# Mutating a minibinder against a YlbF family regulator

The target, a YlbF family regulator from Bacillota: MNEDLKNETKAYIDRIKKTDAYVDYLNYKSILERQPELKAQVDAFRRKSFEIQAGHKYGYFNAYENLLNLRSQNNDLLNEAIVKSFLEAELKVSKMLTDILATFAEEVDFDLDFLQE

The starting binder, 94 residues long: SKMKKLLVLLIIAKIAIQAHGGKGAEKQAKKLTKLEKKIKKDGDEKVQQNQSELINILKEYLEKNKDDSDNPNIKVVRLIYTLVALQYQDAVEN

Predicted starting complex, target first:
């Protein structure tokens, strides 16, 4: 990749990291990281959530019901102020990143239309 | 639209899997091509069902190639998987 383009790409990513959404995410992540036992519980919840969504054998009972059950089983954890703030910030960043990827795909004007017919 | 955003994520992941060429790459790429056609047909009405199928395909590839986690293409697949999974999780709440 061209060296100038590589540097500009890094600069753009640095701007993303300075947005309110990303700064909030980093702040809550940092606070959570200073509480190792709470962080371990949050990470266990996050892993279980992703595992349920990829439930190969149980897909038709569906991730929907199993995710609701997981949330119910972790209600106290999810109501902790820092945990709630971290997970909300993580989701906000994920939506921002998805929008950026979609905008890139639209603006790069690479021929994707041959796949739609 | 939600369908177009999902389709973009699928296409990026398929490209990364094909570039990586790891265990099961051909099989997973074929599944992604089939899902791509389904997403175009379904439009916005079955986004959550199609998100779930995408999640399954990507997780299977990541598991088969967990020994190669530092590969840039695997990192792309893992990013797409995470983005779709978080949005699917959020939709369950609504």
């Amino acid at each position: 990749m061209n060296e100038d383009l590589k540097n500009e790409t890094k600069a753009y990513i640095d701007r993303i990291k300075k947005t309110d959404a990303y700064v909030d995410y980093l702040n809550y992540k940092s606070i959570l990281e200073r509480q190792p036992e709470l962080k371990a519980q949050v990470d266990a919840f996050r892993r279980k959530s992703f595992e349920i969504q990829a439930g190969h054998k149980y897909g038709y009972f569906n991730a929907y019901e199993n995710l609701l059950n997981l949330r119910s089983q972790n209600n106290d954890l999810l109501n902790e102020a820092i945990v709630k703030s971290f997970l909300e910030a993580e989701l906000k960043v994920s939506k921002m990143l998805t929008d950026i990827l979609a905008t890139f795909a639209e603006e790069v004007d690479f021929d994707l239309d041959f796949l739609q017919e | 639209s939600k369908m177009k955003k999902l389709l973009v994520l699928l296409i990026i992941a398929k490209i990364a899997i094909q570039a990586h060429g790891g265990k099961g790459a051909e099989k997973q790429a074929k599944k992604l091509t089939k899902l791509e056609k389904k997403i175009k047909k379904d439009g916005d009405e079955k986004v959550q069902q199609n998100q779930s199928e995408l999640i399954n395909i990507l997780k299977e590839y990541l598991e088969k190639n967990k020994d190669d986690s530092d590969n840039p293409n695997i990192k792309v697949v893992r990013l797409i998987y995470t983005l779709v999974a978080l949005q699917y999780q959020d939709a369950v709440e609504n």

The site is mostly helical. Binder helix 4 runs past target F50, reaching target L67 and R71 on one side and S94 and T98 on the other. Binder helix 3 meets target Q53 and A54, while helix 1 lies along target T98, L101 and A105.

Every structure and outcome here is computed, and none comes from a binding experiment. Each variant mutates the reference, the best binder so far, and is compared with it.

## 1. Q89H

Binder Q89, in helix 4, hydrogen-bonds to target S49. Can histidine take its place?

Q89H is predicted to bind worse, so the starting design remains the reference. The variant cannot be placed reliably on the target, which leaves no contacts to explain the result.

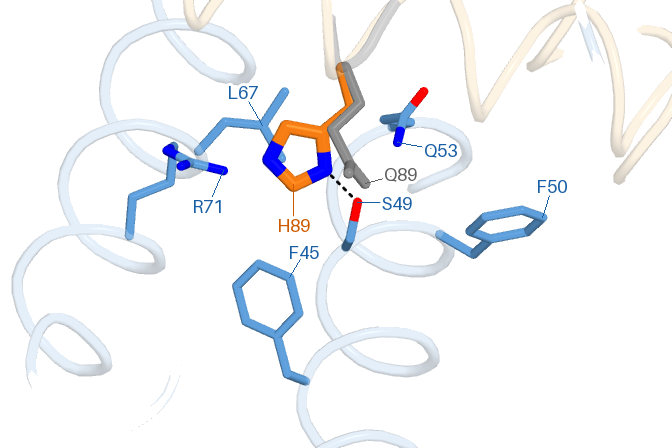
Q89H, with the old side chain gray, the new one orange, and target residues including S49 and F50 blue. Throughout, dashed lines are the polar contacts of just the one model drawn; the text counts only contacts that most of the models share.

## 2. Q87D/Q89E

In helix 4, Q87 and Q89 hydrogen-bond to target T98 and S49, respectively. What if both become acidic?

Computed binding hardly moves, and the reference stays. E89 keeps its bond and adds a salt bridge to target R71, but D87 and binder L9 lose target T98. Gains and losses may cancel.

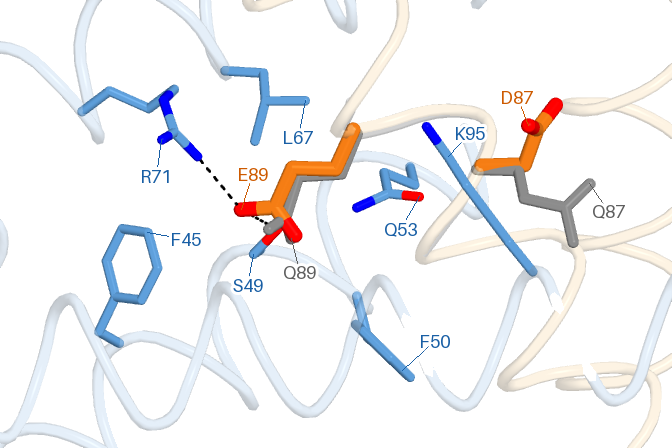
Q87D/Q89E near target S49, R71 and K95.

## 3. V8I/E36M

V8 in helix 1 rests against target A105, and E36 in helix 2 grazes target L115. Does more hydrophobic surface help?

The pair is predicted to be tolerated, without benefit, and is not kept. I8 adds target A102 and M36 settles against L115, suggesting that extra contact here counts for little.

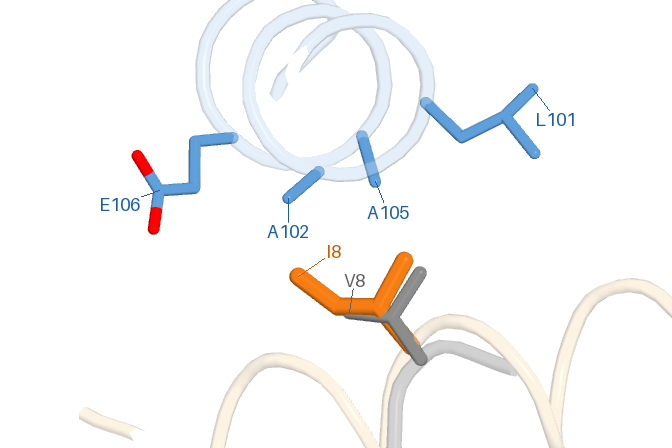
V8I beside target A102 and A105.

## 4. E36Q

Does the charge on E36, at the fringe of target L115, matter?

Removing it is expected neither to help nor to hurt, so the reference holds. Q36 only brushes target Q116, probably too lightly to matter.

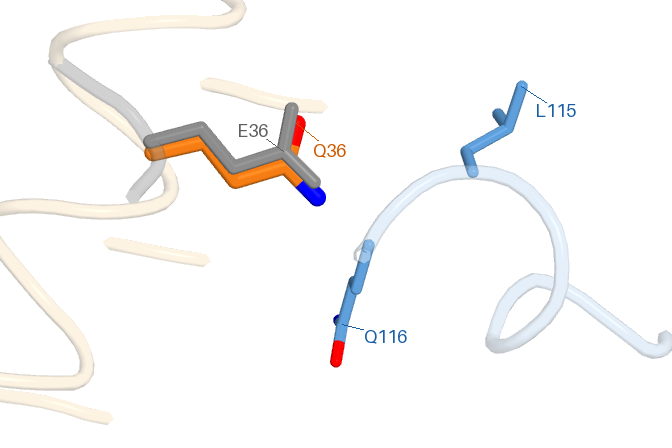
E36Q with target L115 and Q116.

## 5. E93M

E93, near the end of helix 4, forms a salt bridge with target R71. What happens when uncharged methionine replaces it?

E93M is predicted to stabilize the complex greatly, and this variant becomes the reference. M93 nestles among target F45, L67, L70 and R71, with a backbone hydrogen bond to R71. Covering this largely nonpolar patch is probably worth more than the salt bridge.

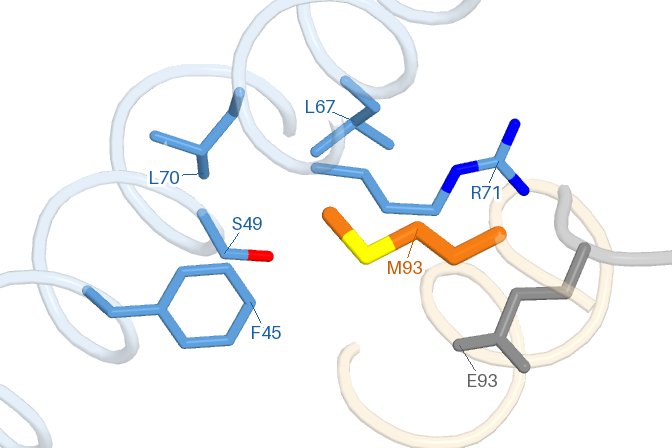
E93M among target F45, L67, L70 and R71.

## 6. S52N/I55H

In helix 3, S52 skims target Q53, while I55 lies against target Q53 and A54. How do asparagine and histidine fare?

Computed binding goes down, and both are dropped. N52 remains marginal. H55 hydrogen-bonds to the backbone of target F50, but binder A85, L86 and M93 lose contacts, hinting that helix 4 is disturbed.

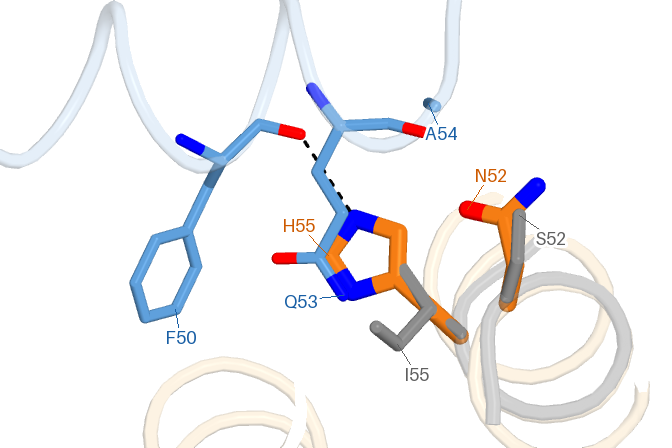
S52N/I55H facing target F50, Q53 and A54.

## 7. I55Y

What if I55 alone changes, putting tyrosine beside target Q53 and A54?

The mutation is predicted to be very damaging, so I55 stays. Y55 also bonds to the backbone of target F50, yet binder Q89 loses target S49 and M93 loses target F45. As with histidine, a ring here may shift helix 4 out of place.

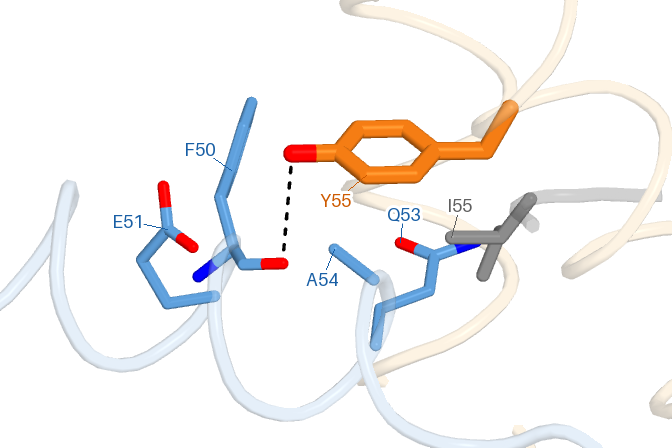
I55Y next to target F50, Q53 and A54.

## 8. L86E/Q87N

L86 in helix 4 sits among target F50, E90 and S94, and its neighbor Q87 bonds to target T98. Do an acid and a shorter amide suit these places?

This variant is predicted to bind far worse and is discarded. Its placement is too uncertain to give contacts. Repulsion between E86 and target E90 is plausible, though the two mutations cannot be separated.

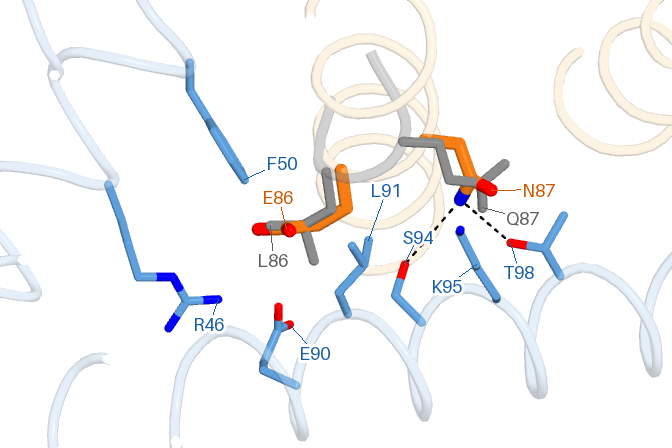
L86E/Q87N with target F50, E90, S94 and T98.

## 9. L79F/D90Y

In helix 4, L79 has no consistent partner, while D90 touches target L91 and pairs with target K95. What do aromatic rings do here?

Together they are expected to hurt, leaving the reference unchanged. F79 reaches target L97 and Y90 retains L91, but this may not repay the lost salt bridge.

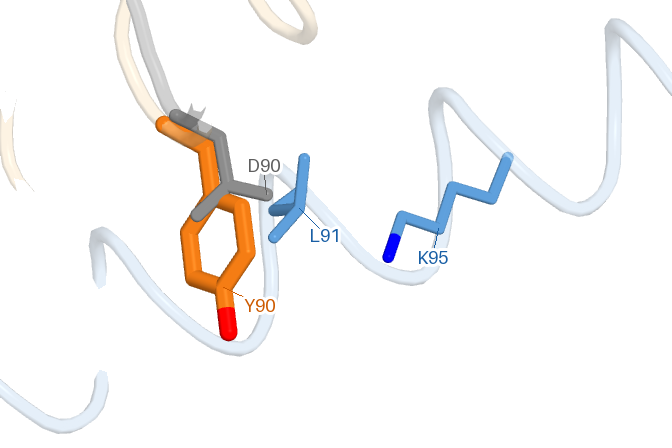
D90Y beside target L91 and K95.

## 10. Y81L/Q89A

Y81 in helix 4 leans on target F50, and Q89 bonds to target S49. Can smaller side chains serve?

The pair is predicted to destabilize the complex and is set aside. Both new residues scarcely reach their partners, and binder L86 also loses F50. Thinner coverage of this target helix is a likely cause.

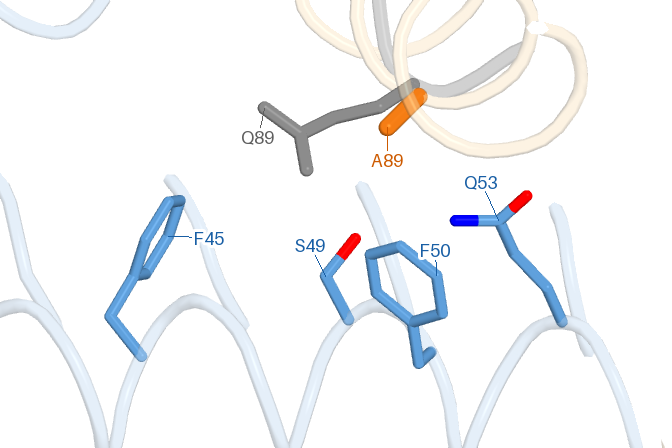
Q89A near target F45, S49 and Q53.

## 11. N56L/A85L

N56 in helix 3 contacts target A54 and bonds to the backbone of target H56. A85 in helix 4 meets target F50 and Q53. Would leucine suit both?

Computed binding falls, and neither is kept. L56 lacks the hydrogen bond, and while L85 touches F50, binder Y81 and T82 no longer do. The missing bond, crowding, or both could be responsible.

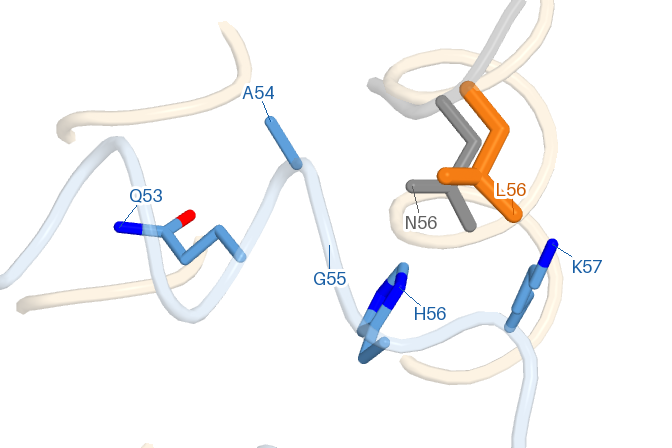
N56L alongside target A54, G55 and H56.

## 12. K40N/S52L

K40 in helix 2 and S52 in helix 3 make only glancing contact with target Q116 and Q53, respectively. What comes of asparagine and leucine?

The combination is predicted to be advantageous and becomes the reference. N40 has no lasting contact, whereas L52 fits against target Q53, Y60 and A63. That added packing is the likelier cause, although neither mutation is tested alone.

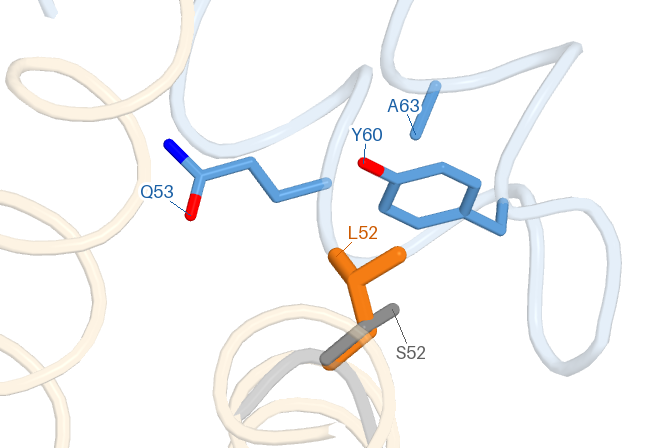
S52L with target Q53, Y60 and A63.

## 13. Q49K/L52M

Q49 in helix 3 grazes target Y60, and L52 spans target Q53, Y60 and A63. How do lysine and methionine compare?

They are predicted to bind worse, so Q49 and L52 remain. K49 stays peripheral, and M52 meets target G59 and Y60 but leaves Q53 and A63. Branched leucine may fill this spot better.

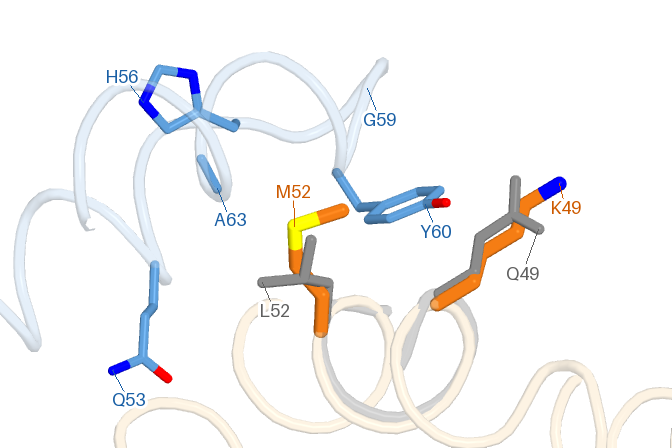
Q49K/L52M near target Q53, G59, Y60 and A63.

## 14. N56Q/K59A

N56 and K59 in helix 3 both touch target A54, and N56 now bonds to the backbone of target Q53. What follows from lengthening one and trimming the other?

Computed binding goes up, making this the reference. Both positions keep their contacts, while binder Q87 gains target S94 and K95, and Q89 gains target F45. Helix 4 may sit more snugly, through either mutation or both.

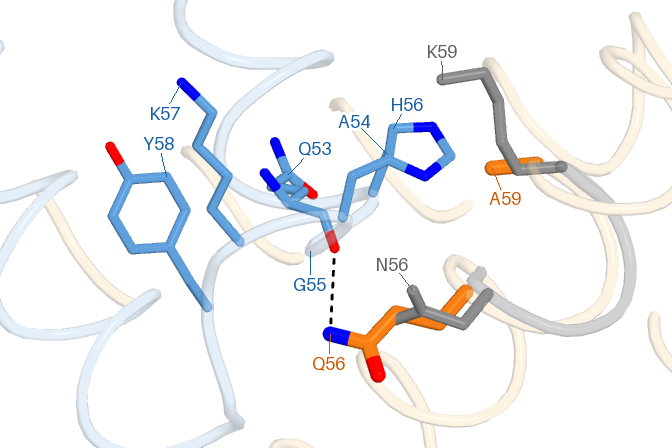
N56Q/K59A beside target Q53, A54 and K57.

## 15. L83I/M93F

In helix 4, L83 contacts target S94 and L97, and M93 occupies the patch around target L67. Do other hydrophobic shapes make a difference?

The swaps are predicted to be tolerated, with no gain, and are not adopted. I83 keeps its partners and F93 keeps all but target L70, suggesting some freedom of shape.

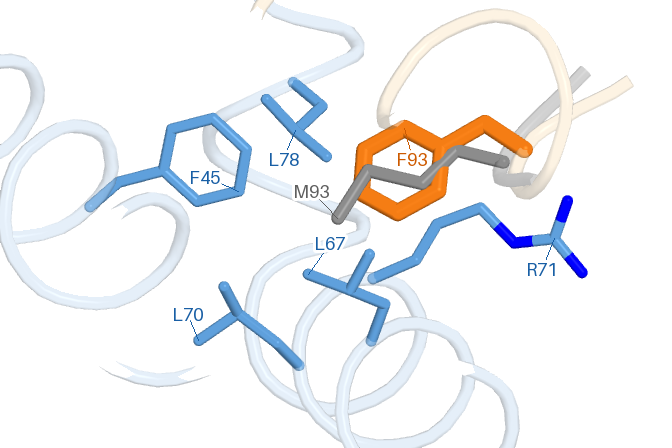
M93F among target F45, L67, L70 and R71.

## 16. I55D

I55 now rests on target Q53 alone. Can a small acid do the job?

I55D is expected to hurt, and isoleucine stays. D55 hardly reaches Q53, binder Q87 loses its bond to target S94, and Q89 loses target F45. Taken with the ring substitutions, this suggests a preference for a medium-sized aliphatic side chain.

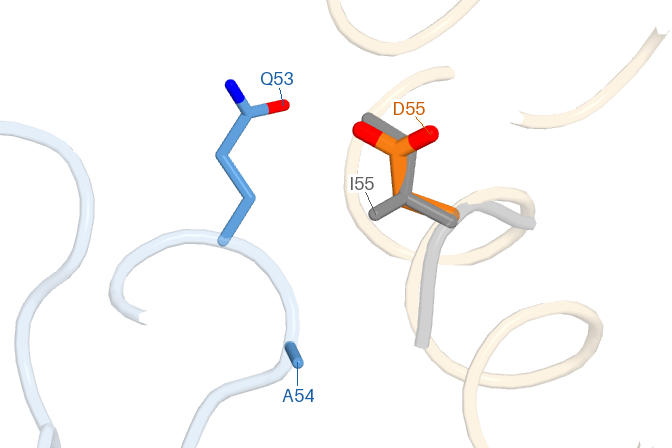
I55D next to target Q53 and A54.

## 17. L83Y

L83 lies against target S94 and L97. Is there room for tyrosine?

The change is predicted to destabilize the complex and is dropped. Y83 has the same partners, but binder L86 and Q87 lose contacts with S94. Since isoleucine seems acceptable, tyrosine may be too bulky.

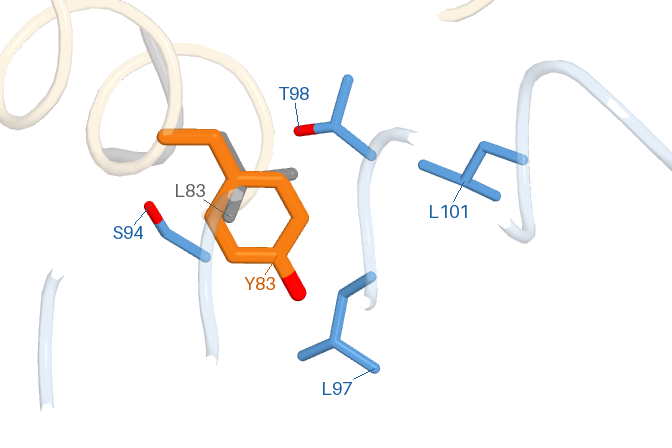
L83Y facing target S94, L97 and L101.

## 18. V8I/N40V

V8 now touches target A102 and A105, while N40 brushes target Q116. Does making both more hydrophobic matter?

Computed binding stays level, and the reference stands. I8 finds no new partner and V40 has no regular one, which probably explains the indifference.

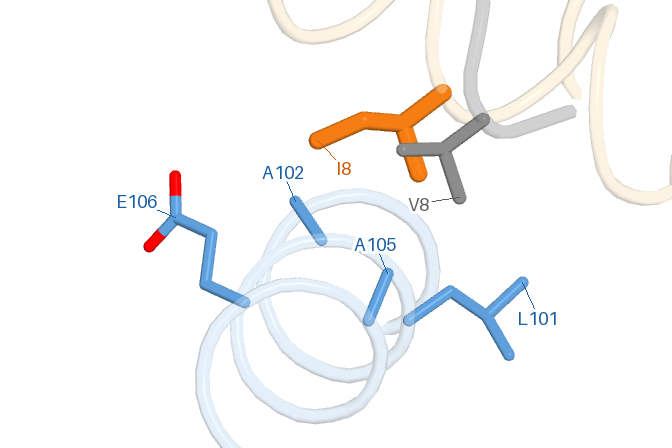
V8I with target L101, A102 and A105.

## 19. Q56V/L86K

Q56 bonds to the backbone of target Q53, and L86 contacts target F50, E90 and S94. What do valine and a positive charge bring?

The pair is predicted to be damaging and is not kept. K86 forms a salt bridge with target E90 and bonds to the backbone of target L87, but leaves F50, while V56 loses the hydrogen bond. The new polar contacts apparently fail to compensate.

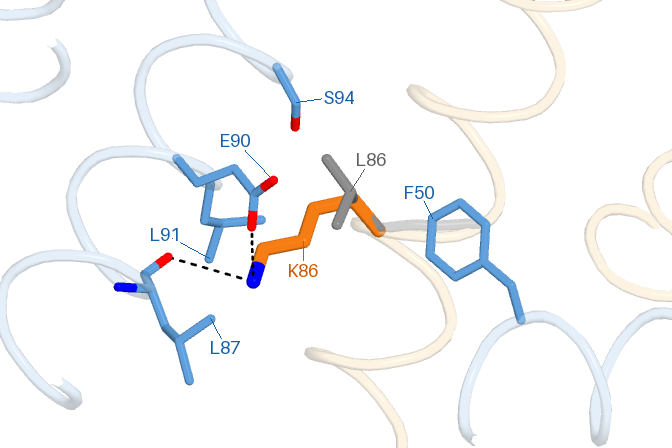
L86K among target F50, L87, E90 and S94.

## The best design and what the target wants

The best design carries K40N/S52L/N56Q/K59A/E93M and is predicted to bind far better than the start, with a confidently modelled interface.

Its sequence: SKMKKLLVLLIIAKIAIQAHGGKGAEKQAKKLTKLEKKINKDGDEKVQQNQLELIQILAEYLEKNKDDSDNPNIKVVRLIYTLVALQYQDAVMN

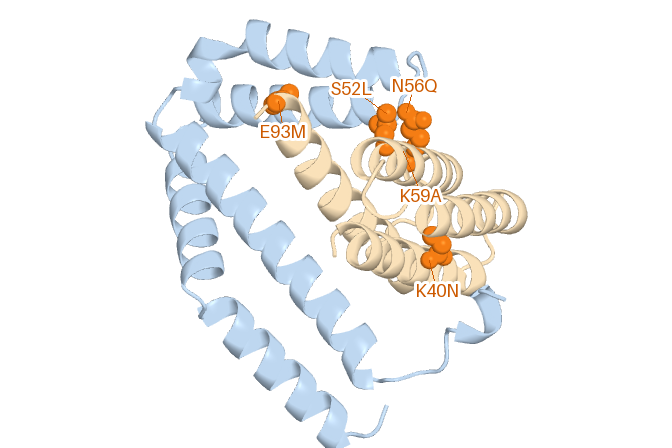
The final complex, with the target pale blue, the binder pale orange, and side chains that differ from the start as orange spheres.

The predictions favor an interface carried by binder helix 4. The clearest preference is for a large hydrophobic side chain at 93, against target F45 and L67. Leucine or isoleucine suits 83. Mostly paired mutations support keeping Y81, a small A85 and a nonpolar L86 around target F50, along with hydrogen-bonding glutamines at 87 and 89.

On binder helix 3, they favor isoleucine at 55 and, again from paired changes, leucine at 52 and glutamine at 56 with alanine at 59. They argue against rings or an acid at 55, tyrosine at 83, histidine at 89 and probably either charge at 86. Above all, they discourage adding a contact that loosens the hold of helix 4 around target F45, F50 and S94.